# Substitutions in a nanobody against a bacterial peptidyl-prolyl cis-trans isomerase

The surface covered by this nanobody, on a bacterial peptidyl-prolyl cis-trans isomerase, comprised a largely aromatic pocket, a neighbouring loop of tyrosine and polar residues, and a stretch near the N-terminus. All structures and outcomes here came from computational prediction, and none was measured.

Target sequence: MKKLLAVLFTLTLFTSCSIDGGTNPENITPKDYSAENEKQITEYLAKNNLTSKAQATGTGLYFIINEQGTGKQATTSSTVTVSYKGSLISGSVFDQSTADGSTFVLSNLIEGWKEGIPYFKEGGSGLLIIPAHLGYGSYNKNGIPAGSVLIFEIKLVSVTN

Starting nanobody: EVQLVESGGGLVQAGESLRLSCAASGSLFGNPLMGWYRQPPGKQREGVAAIVSGGDIYYAESVKGRFAISKANAKNTVYLQMNSLRPEDTAVYYCKVMRLLQVYWGQGTQVTVSS

This is the structural model for those sequences.
């Protein structure tokens, strides 16, 4: 959503051809949430006393390893079973697996999972903290506002290569 | 597993119309985001149009007023009606479907607009 339309119209001179969120067919300039998300993530980490545990990957992704795991390491072609809970910074939960987890081909997942899951081995657990450009980007999704940071508690139950 | 198959591409003259279709095999629970992207020759892939959860529709500035996206839920199909085509619309067009964690792309269909 645009807040000061006159200012944002000036910024829409960018030549990017990305799609952005709204309610009807209208001219929507994609937003880059990277700086805003970095601030939100670092504040979240500080508020929850997680700053020293979190590792930044350089893409905007952060992860925390609670258990490294001892089994196989996933690659992009791996099938993984992951027990997870996905929430917004607010704490609002938008998705959750059963305790047995859900099974996916890793290459078909959002970028934050494709990058983040391989930091763990089978049996591992922790957090993935995903900025919007590695998650859902500039789209409003049912229950997930545009530009949202996604927080996943994960356990990597199994890896099949 | 969801597989996406695009169709409807081809060679047309400037000013003509094409309609692209993207049929999804498999079940699309949760009213996913469905959209069209294109990659012009020698350029990066760019967004064209999308329908998000809840029915909101988005267009890139360069196609607004000329292109229309729609879907037929009963057929798991998303369409792109492309009117008043220009040579700069020449690209490989890709369908994208996104569910919460899962992202699927089609293999692409070529659209060529001659002057």
């Amino acid at each position: 959503m645009k807040k000061l339309l006159a200012v944002l119209f000036t910024l829409t001179l960018f030549t990017s051809c990305s799609i952005d969120g709204g309610t009807n067919p209208e001219n929507i300039t994609p937003k880059d949430y990277s700086a805003e998300n970095e601030k939100q993530i670092t504040e979240y980490l500080a508020k929850n006393n997680l700053t020293s545990k979190a590792q930044a990957t350089g893409t905007g992704l952060y992860f925390i390893i609670n258990e490294q795991g001892t089994g196989k390491q996933a690659t992009t072609s791996s099938t993984v079973t992951v027990s997870y809970k996905g929430s917004l910074i607010s704490g609002s939960v938008f998705d959750q697996s059963t305790a047995d987890g859900s099974t996916f081909v890793l290459s078909n997942l959002i970028e934050g999972w494709k990058e983040g899951i391989p930091y763990f081995k089978e049996g591992g657990s922790g957090l993935l903290i995903i900025p919007a450009h590695l998650g859902y980007g500039s789209y409003n999704k049912n229950g997930i506002p545009a530009g949202s940071v996604l927080i996943f508690e994960i356990k990597l139950v199994s890896v099949t290569n | 597993e969801v597989q996406l198959v695009e169709s409807g591409g081809g060679l047309v003259q400037a000013g003509e119309s094409l309609r692209l279709s993207c049929a999804a095999s498999g079940s699309l629970f949760g009213n996913p985001l469905m959209g069209w992207y294109r990659q012009p020759p020698g350029k990066q892939r760019e967004g064209v149009a999308a329908i998000v959860s809840g029915g909101d529709i988005y267009y890139a500035e360069s196609v607004k007023g000329r292109f229309a996206i729609s879907k037929a839920n009963a057929k798991n199909t998303v369409y792109l009606q492309m009117n008043s085509l220009r040579p700069e619309d020449t690209a490989v067009y890709y369908c994208k479907v996104m569910r919460l964690l899962q992202v699927y792309w089609g293999q692409g269909t070529q659209v060529t607009v001659s002057s």

Residues are numbered sequentially along each chain, not by an antibody scheme. Each trial altered the working design, meaning the best nanobody so far.

## Trial 1: L to R at position 101

In CDR3, L101 sat among target Y84, F104, I110, W113 and F152, sharing a backbone hydrogen bond with I110. Following substitution to R, the complex was predicted to be less stable, and L was kept. No reliable pose emerged, probably because this hydrophobic pocket accommodates charge poorly.

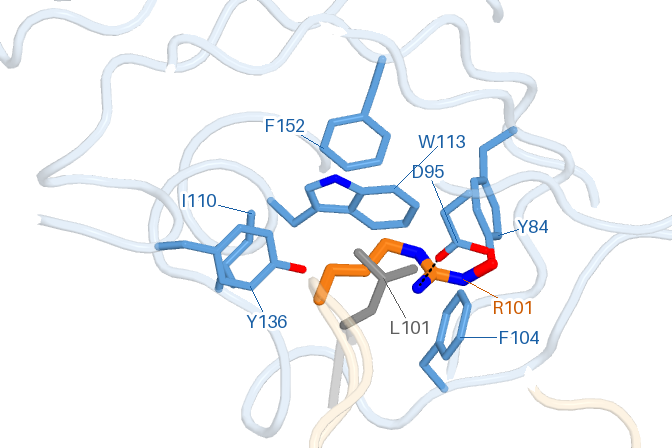
L to R at position 101, with the old side chain gray, the new one orange and target residues, including Y84, F104 and W113, blue. Each close-up shows one of several predicted models, with close polar atoms joined by dashes; the text counts only contacts that most of the models share.

## Trial 2: L to V at position 33, D to S at position 56

L33 in CDR1 rested on target Y139, while D56 in CDR2 had no consistent partner. Together, the substitutions probably impaired predicted binding and were dropped. The pose was uncertain. Shorter valine may have reached Y139 less well, but neither change was isolated here.

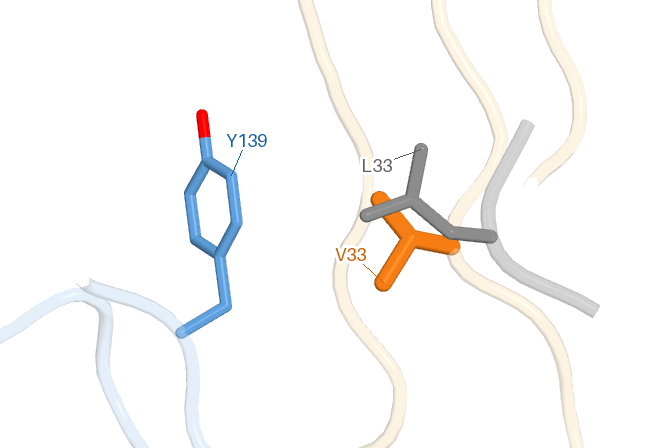
L to V at position 33, beside target Y139.

## Trial 3: Y to I at position 104

The binder's Y104, which lay against target N108, became isoleucine. The predicted outcome for binding was a decline, so Y stayed. The variant could not be placed confidently; a flat ring may suit the asparagine better than a branched chain does.

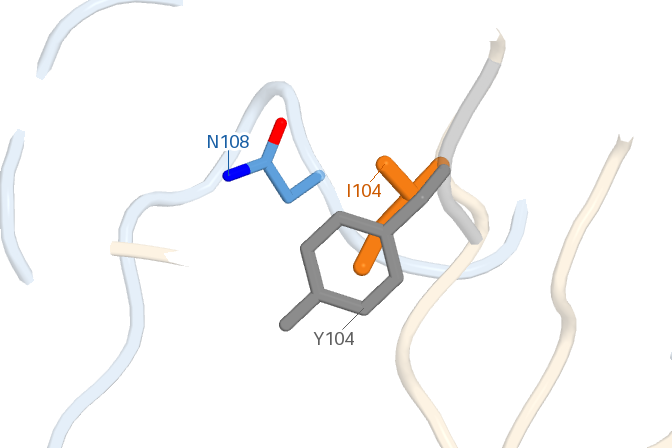
Y to I at position 104, beside target N108.

## Trial 4: Y to T at position 58

Y58 in CDR2 contacted target I28 and Y139. For the threonine variant, predicted affinity fell relative to the working design, which was retained. No dependable pose resulted, but threonine was plausibly too small to span the two target loops.

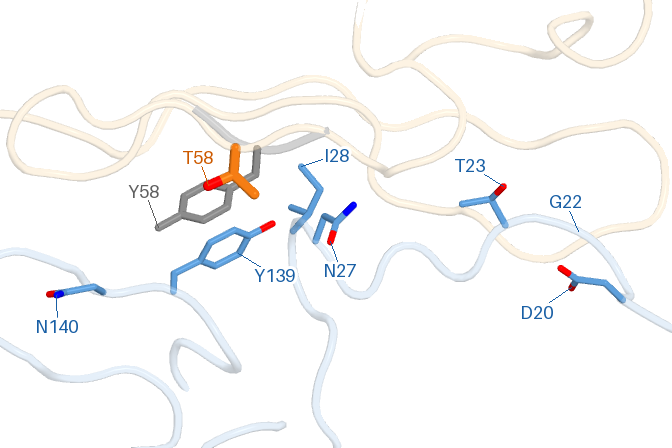
Y to T at position 58, with target I28, Y139 and N140.

## Trial 5: V to T at position 52, L to I at position 101

V52 in CDR2 leaned on target Y139, and L101 occupied the pocket. Following both substitutions, the modelled complex was more stable, and this variant became the working design.

The pose shifted, with T52 grazing target Y139 and N140. I101 preserved leucine's contacts and, like binder V103, now also met target L109. A better hydrophobic fit is plausible, although the gain belonged to the pair.

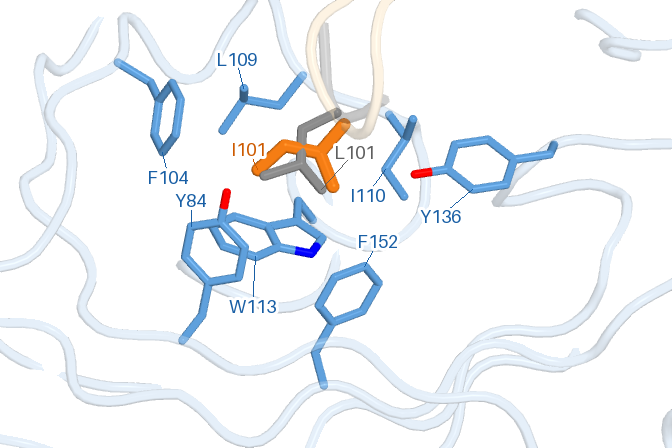
L to I at position 101, among target F104, L109, I110 and W113.

## Trial 6: I to E at position 101

I101 was nestled in the target pocket, from Y84 and F152 to L109. Substituting glutamate was predicted to impair binding severely, so I remained. No trustworthy pose was found. As with arginine, the likely cost was burying a charge.

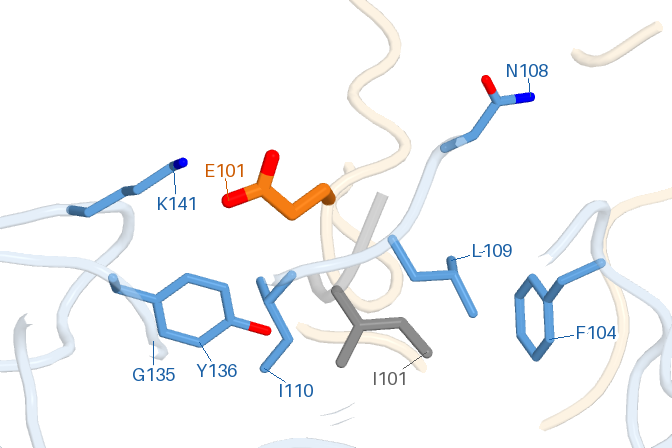
I to E at position 101, with target F104, L109, I110 and Y136.

## Trial 7: I to V at position 101, Y to H at position 104

Two CDR3 residues changed: I101, in the pocket, and Y104, against target N108. The computed outcome for binding was a steep decline, and neither substitution was kept. The pose was unresolved. Valine may have underfilled the pocket, but histidine could also have contributed.

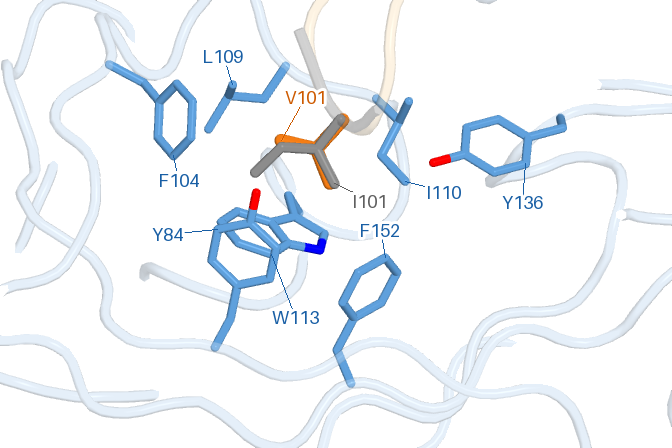
I to V at position 101, among target Y84, F104, W113 and F152.

## Trial 8: P to I at position 32, I to L at position 57

In the working design, neither P32 in CDR1 nor I57 in CDR2 touched the target consistently. For the double variant, predicted affinity rose, and both substitutions were carried forward.

I32 brushed target K141, and L57 lightly touched target P25 and E26. Binder N31 gained packing and a backbone hydrogen bond with K141, while Y104 left target N108. Removing proline may have freed CDR1 to approach the lysine, though L57's share is unknown.

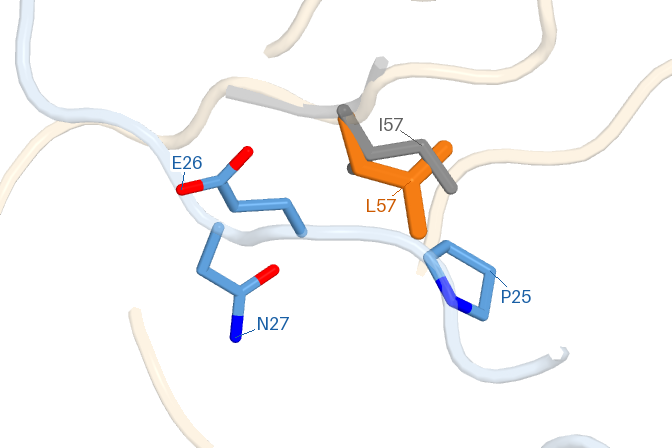
I to L at position 57, near target P25, E26 and N27, with the old binder laid onto the new pose.

## Trial 9: L to W at position 33

L33 still rested on target Y139. Following substitution to tryptophan, the modelled complex was about equally stable, and L stayed. W33 reached both Y139 and K141 on the target, and Y104 regained target N108, but binder N31 lost its K141 contacts. Gains and losses may have cancelled.

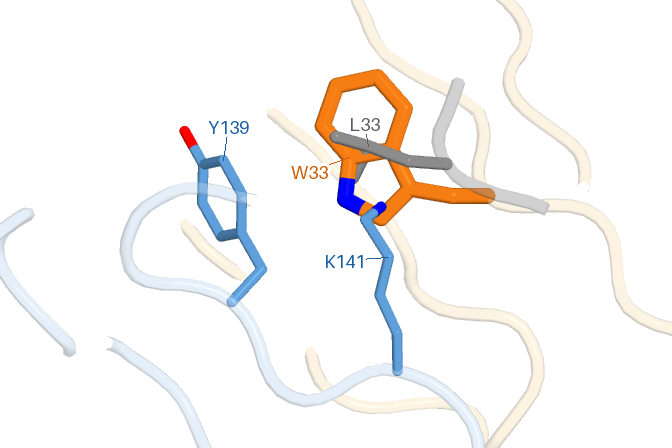
L to W at position 33, beside target Y139 and K141.

## Trial 10: Y to W at position 58

Y58 lay against target I28 and Y139 and hydrogen-bonded to the backbone of target N140. Tryptophan probably impaired binding, by the prediction, and was set aside. In a shifted pose, W58 kept only Y139, and binder N31 stopped packing against target K141. Since threonine also fared worse, tyrosine's shape and hydroxyl seemed to matter more than bulk.

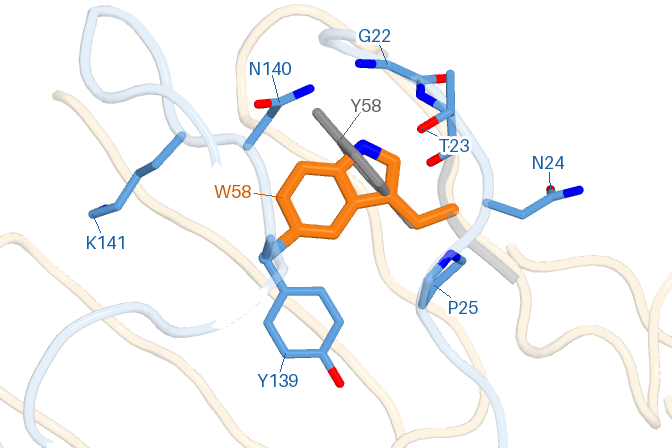
Y to W at position 58, near target P25, Y139 and N140, with the old binder overlaid on the new pose.

## Trial 11: L to D at position 33

The binder's L33, in contact with target Y139, became aspartate. The predicted outcome for binding was an improvement, and D33 entered the working design.

D33 gave up Y139 for a salt bridge with target K141. Binder N31 lost its K141 contacts and Y104 regained target N108. Those two changes had also accompanied tryptophan without benefit, which points to the charge pair as the likely reason.

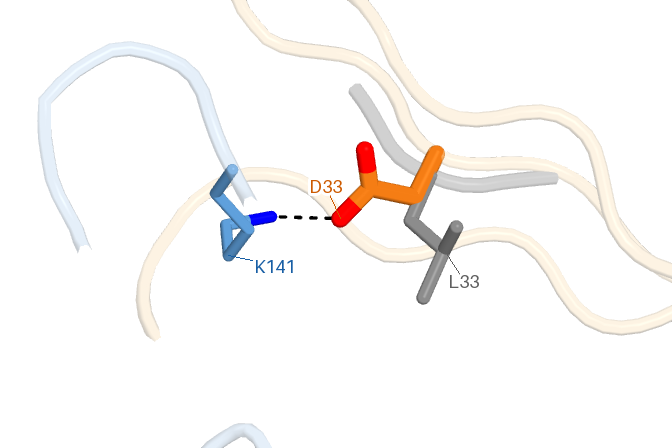
L to D at position 33, beside target K141, with the old binder overlaid on the new pose.

## Trial 12: D to R at position 33, S to L at position 53

D33 paired with target K141, and S53 in CDR2 skimmed target N142. For the double variant, predicted affinity fell sharply, leaving the working design unchanged. No credible pose remained. Arginine presumably repelled the lysine, though leucine may also have crowded the polar loop.

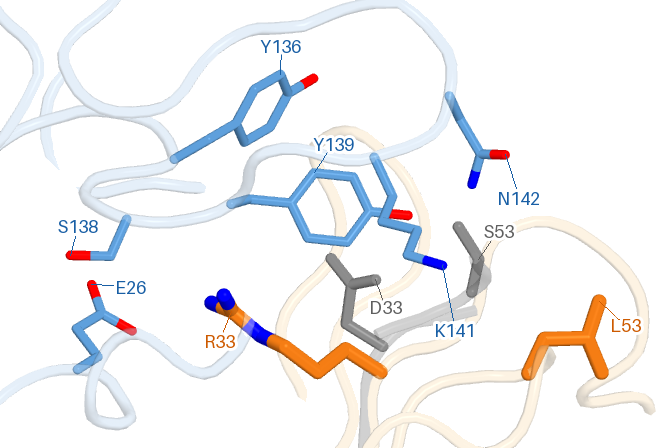
D to R at position 33 and S to L at position 53, with target Y139, K141 and N142.

## Trial 13: M to E at position 98

M98 in CDR3 lay against target Y136. Following substitution to glutamate, the complex was predicted to be about as stable, and M was retained. The pose moved, and E98 formed a salt bridge with target K141. This perhaps only offset the lost packing, especially as binder D33 already engaged that lysine.

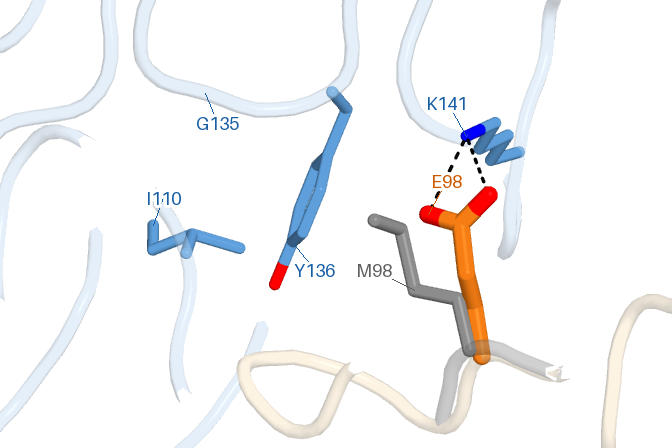
M to E at position 98, with target Y136 and K141.

## Trial 14: I to P at position 101

I101 filled the pocket, its backbone hydrogen-bonded to target I110 and Y136. Proline was predicted to impair binding and was not adopted.

In the altered pose, P101 kept target F104, L109, W113 and the I110 bond, but lost the Y136 bond and packing with Y84, I110 and F152. Binder L100 exchanged target D95 and Y136 for F94, and D33 gained Y136. Proline's compact ring and missing backbone NH probably cost more than these new contacts repaid.

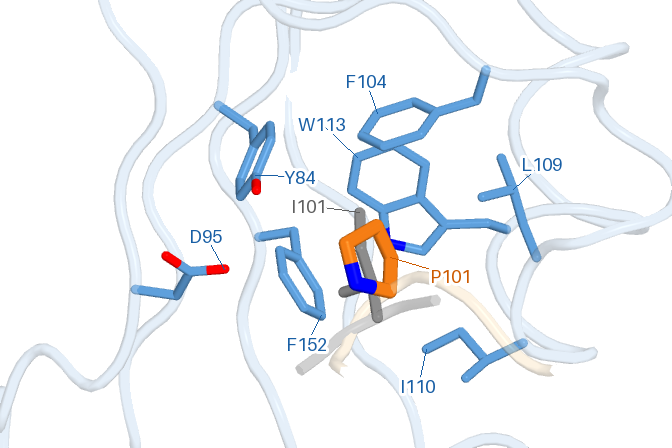
I to P at position 101, among target Y84, F104, W113 and F152.

## Trial 15: D to S at position 56

The binder's D56, now just touching target N140, became serine. The computed outcome for binding was an improvement, and S56 was kept.

S56 touched N140 just as lightly, while neighbouring L57 settled against target P25. Serine's own contacts did not explain the gain, which may have come from CDR2 adjusting. The result cast suspicion on V33 in trial 2, although the background differed.

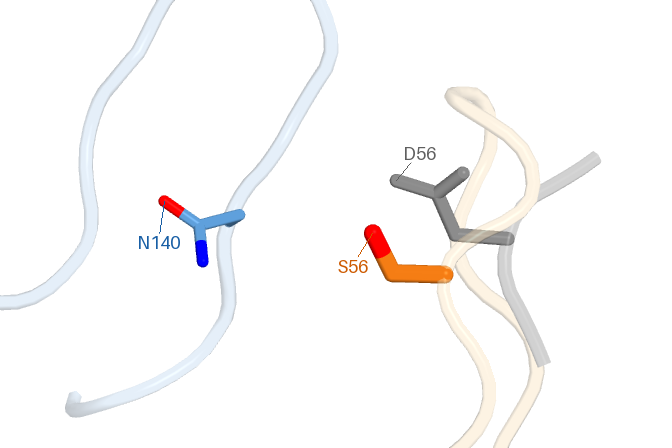
D to S at position 56, beside target N140.

## Trial 16: I to V at position 101, Y to H at position 104

The pair from trial 7 was applied to the new working design, where I101 held the pocket and Y104 met target N108. Predicted affinity again fell steeply, and both substitutions were discarded.

H104 still contacted N108. V101 retained target F104, W113, F152 and the I110 bond, but lost the Y136 bond and packing with Y84, L109 and I110. This suggested an underfilled pocket, although valine was never tested alone.

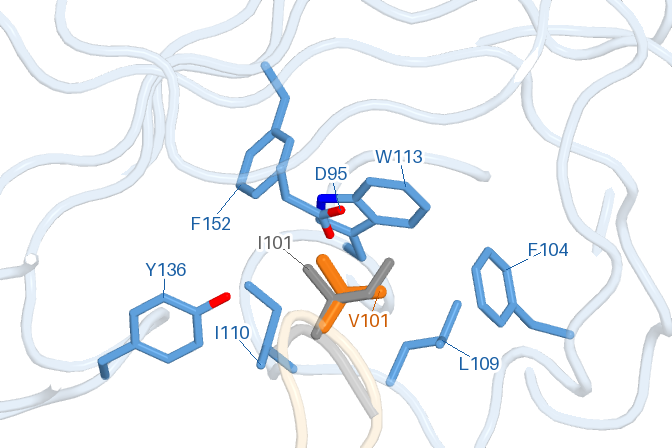
I to V at position 101, with target F104, L109, W113 and Y136.

## The final design

The best design came from trial 15 and was predicted to bind far better than the start, with a confidently modelled interface. It carried the substituted residues I32, D33, T52, S56, L57 and I101.

Final sequence: EVQLVESGGGLVQAGESLRLSCAASGSLFGNIDMGWYRQPPGKQREGVAAITSGGSLYYAESVKGRFAISKANAKNTVYLQMNSLRPEDTAVYYCKVMRLIQVYWGQGTQVTVSS

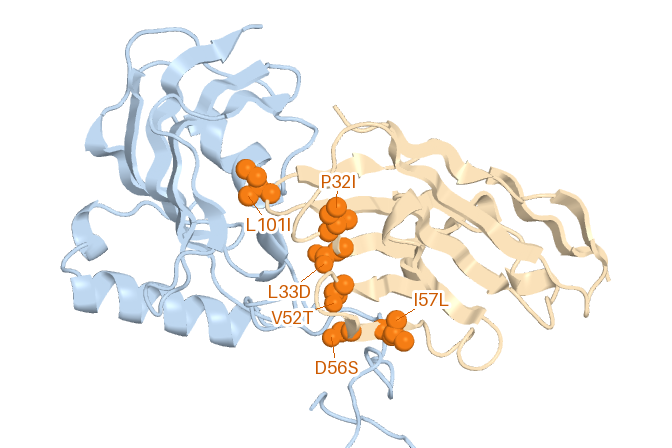
The final complex, with the target pale blue, the binder pale orange and side chains that differ from the start as orange spheres.

## What the target wanted from a binder

The predictions favored a hydrophobic anchor at binder position 101, with isoleucine filling the pocket and its backbone bonded to target I110 and Y136. Around it, binder M98, L100, Q102, V103 and Y104 covered target Y136, D95, F104, I110 and N108, respectively.

Outside the pocket, they favored aspartate at 33, facing target K141, and tyrosine at 58, bridging target I28 and Y139. Binder Y37, A50 and T52 also met Y139, while the backbones of L57 and Y59 bonded to the target's N-terminal stretch. Serine was preferred to aspartate at 56.

They disfavored charge or proline at 101, threonine or tryptophan at 58, and isoleucine at 104. The binder combinations most clearly to avoid were V101 with H104, and R33 with L53.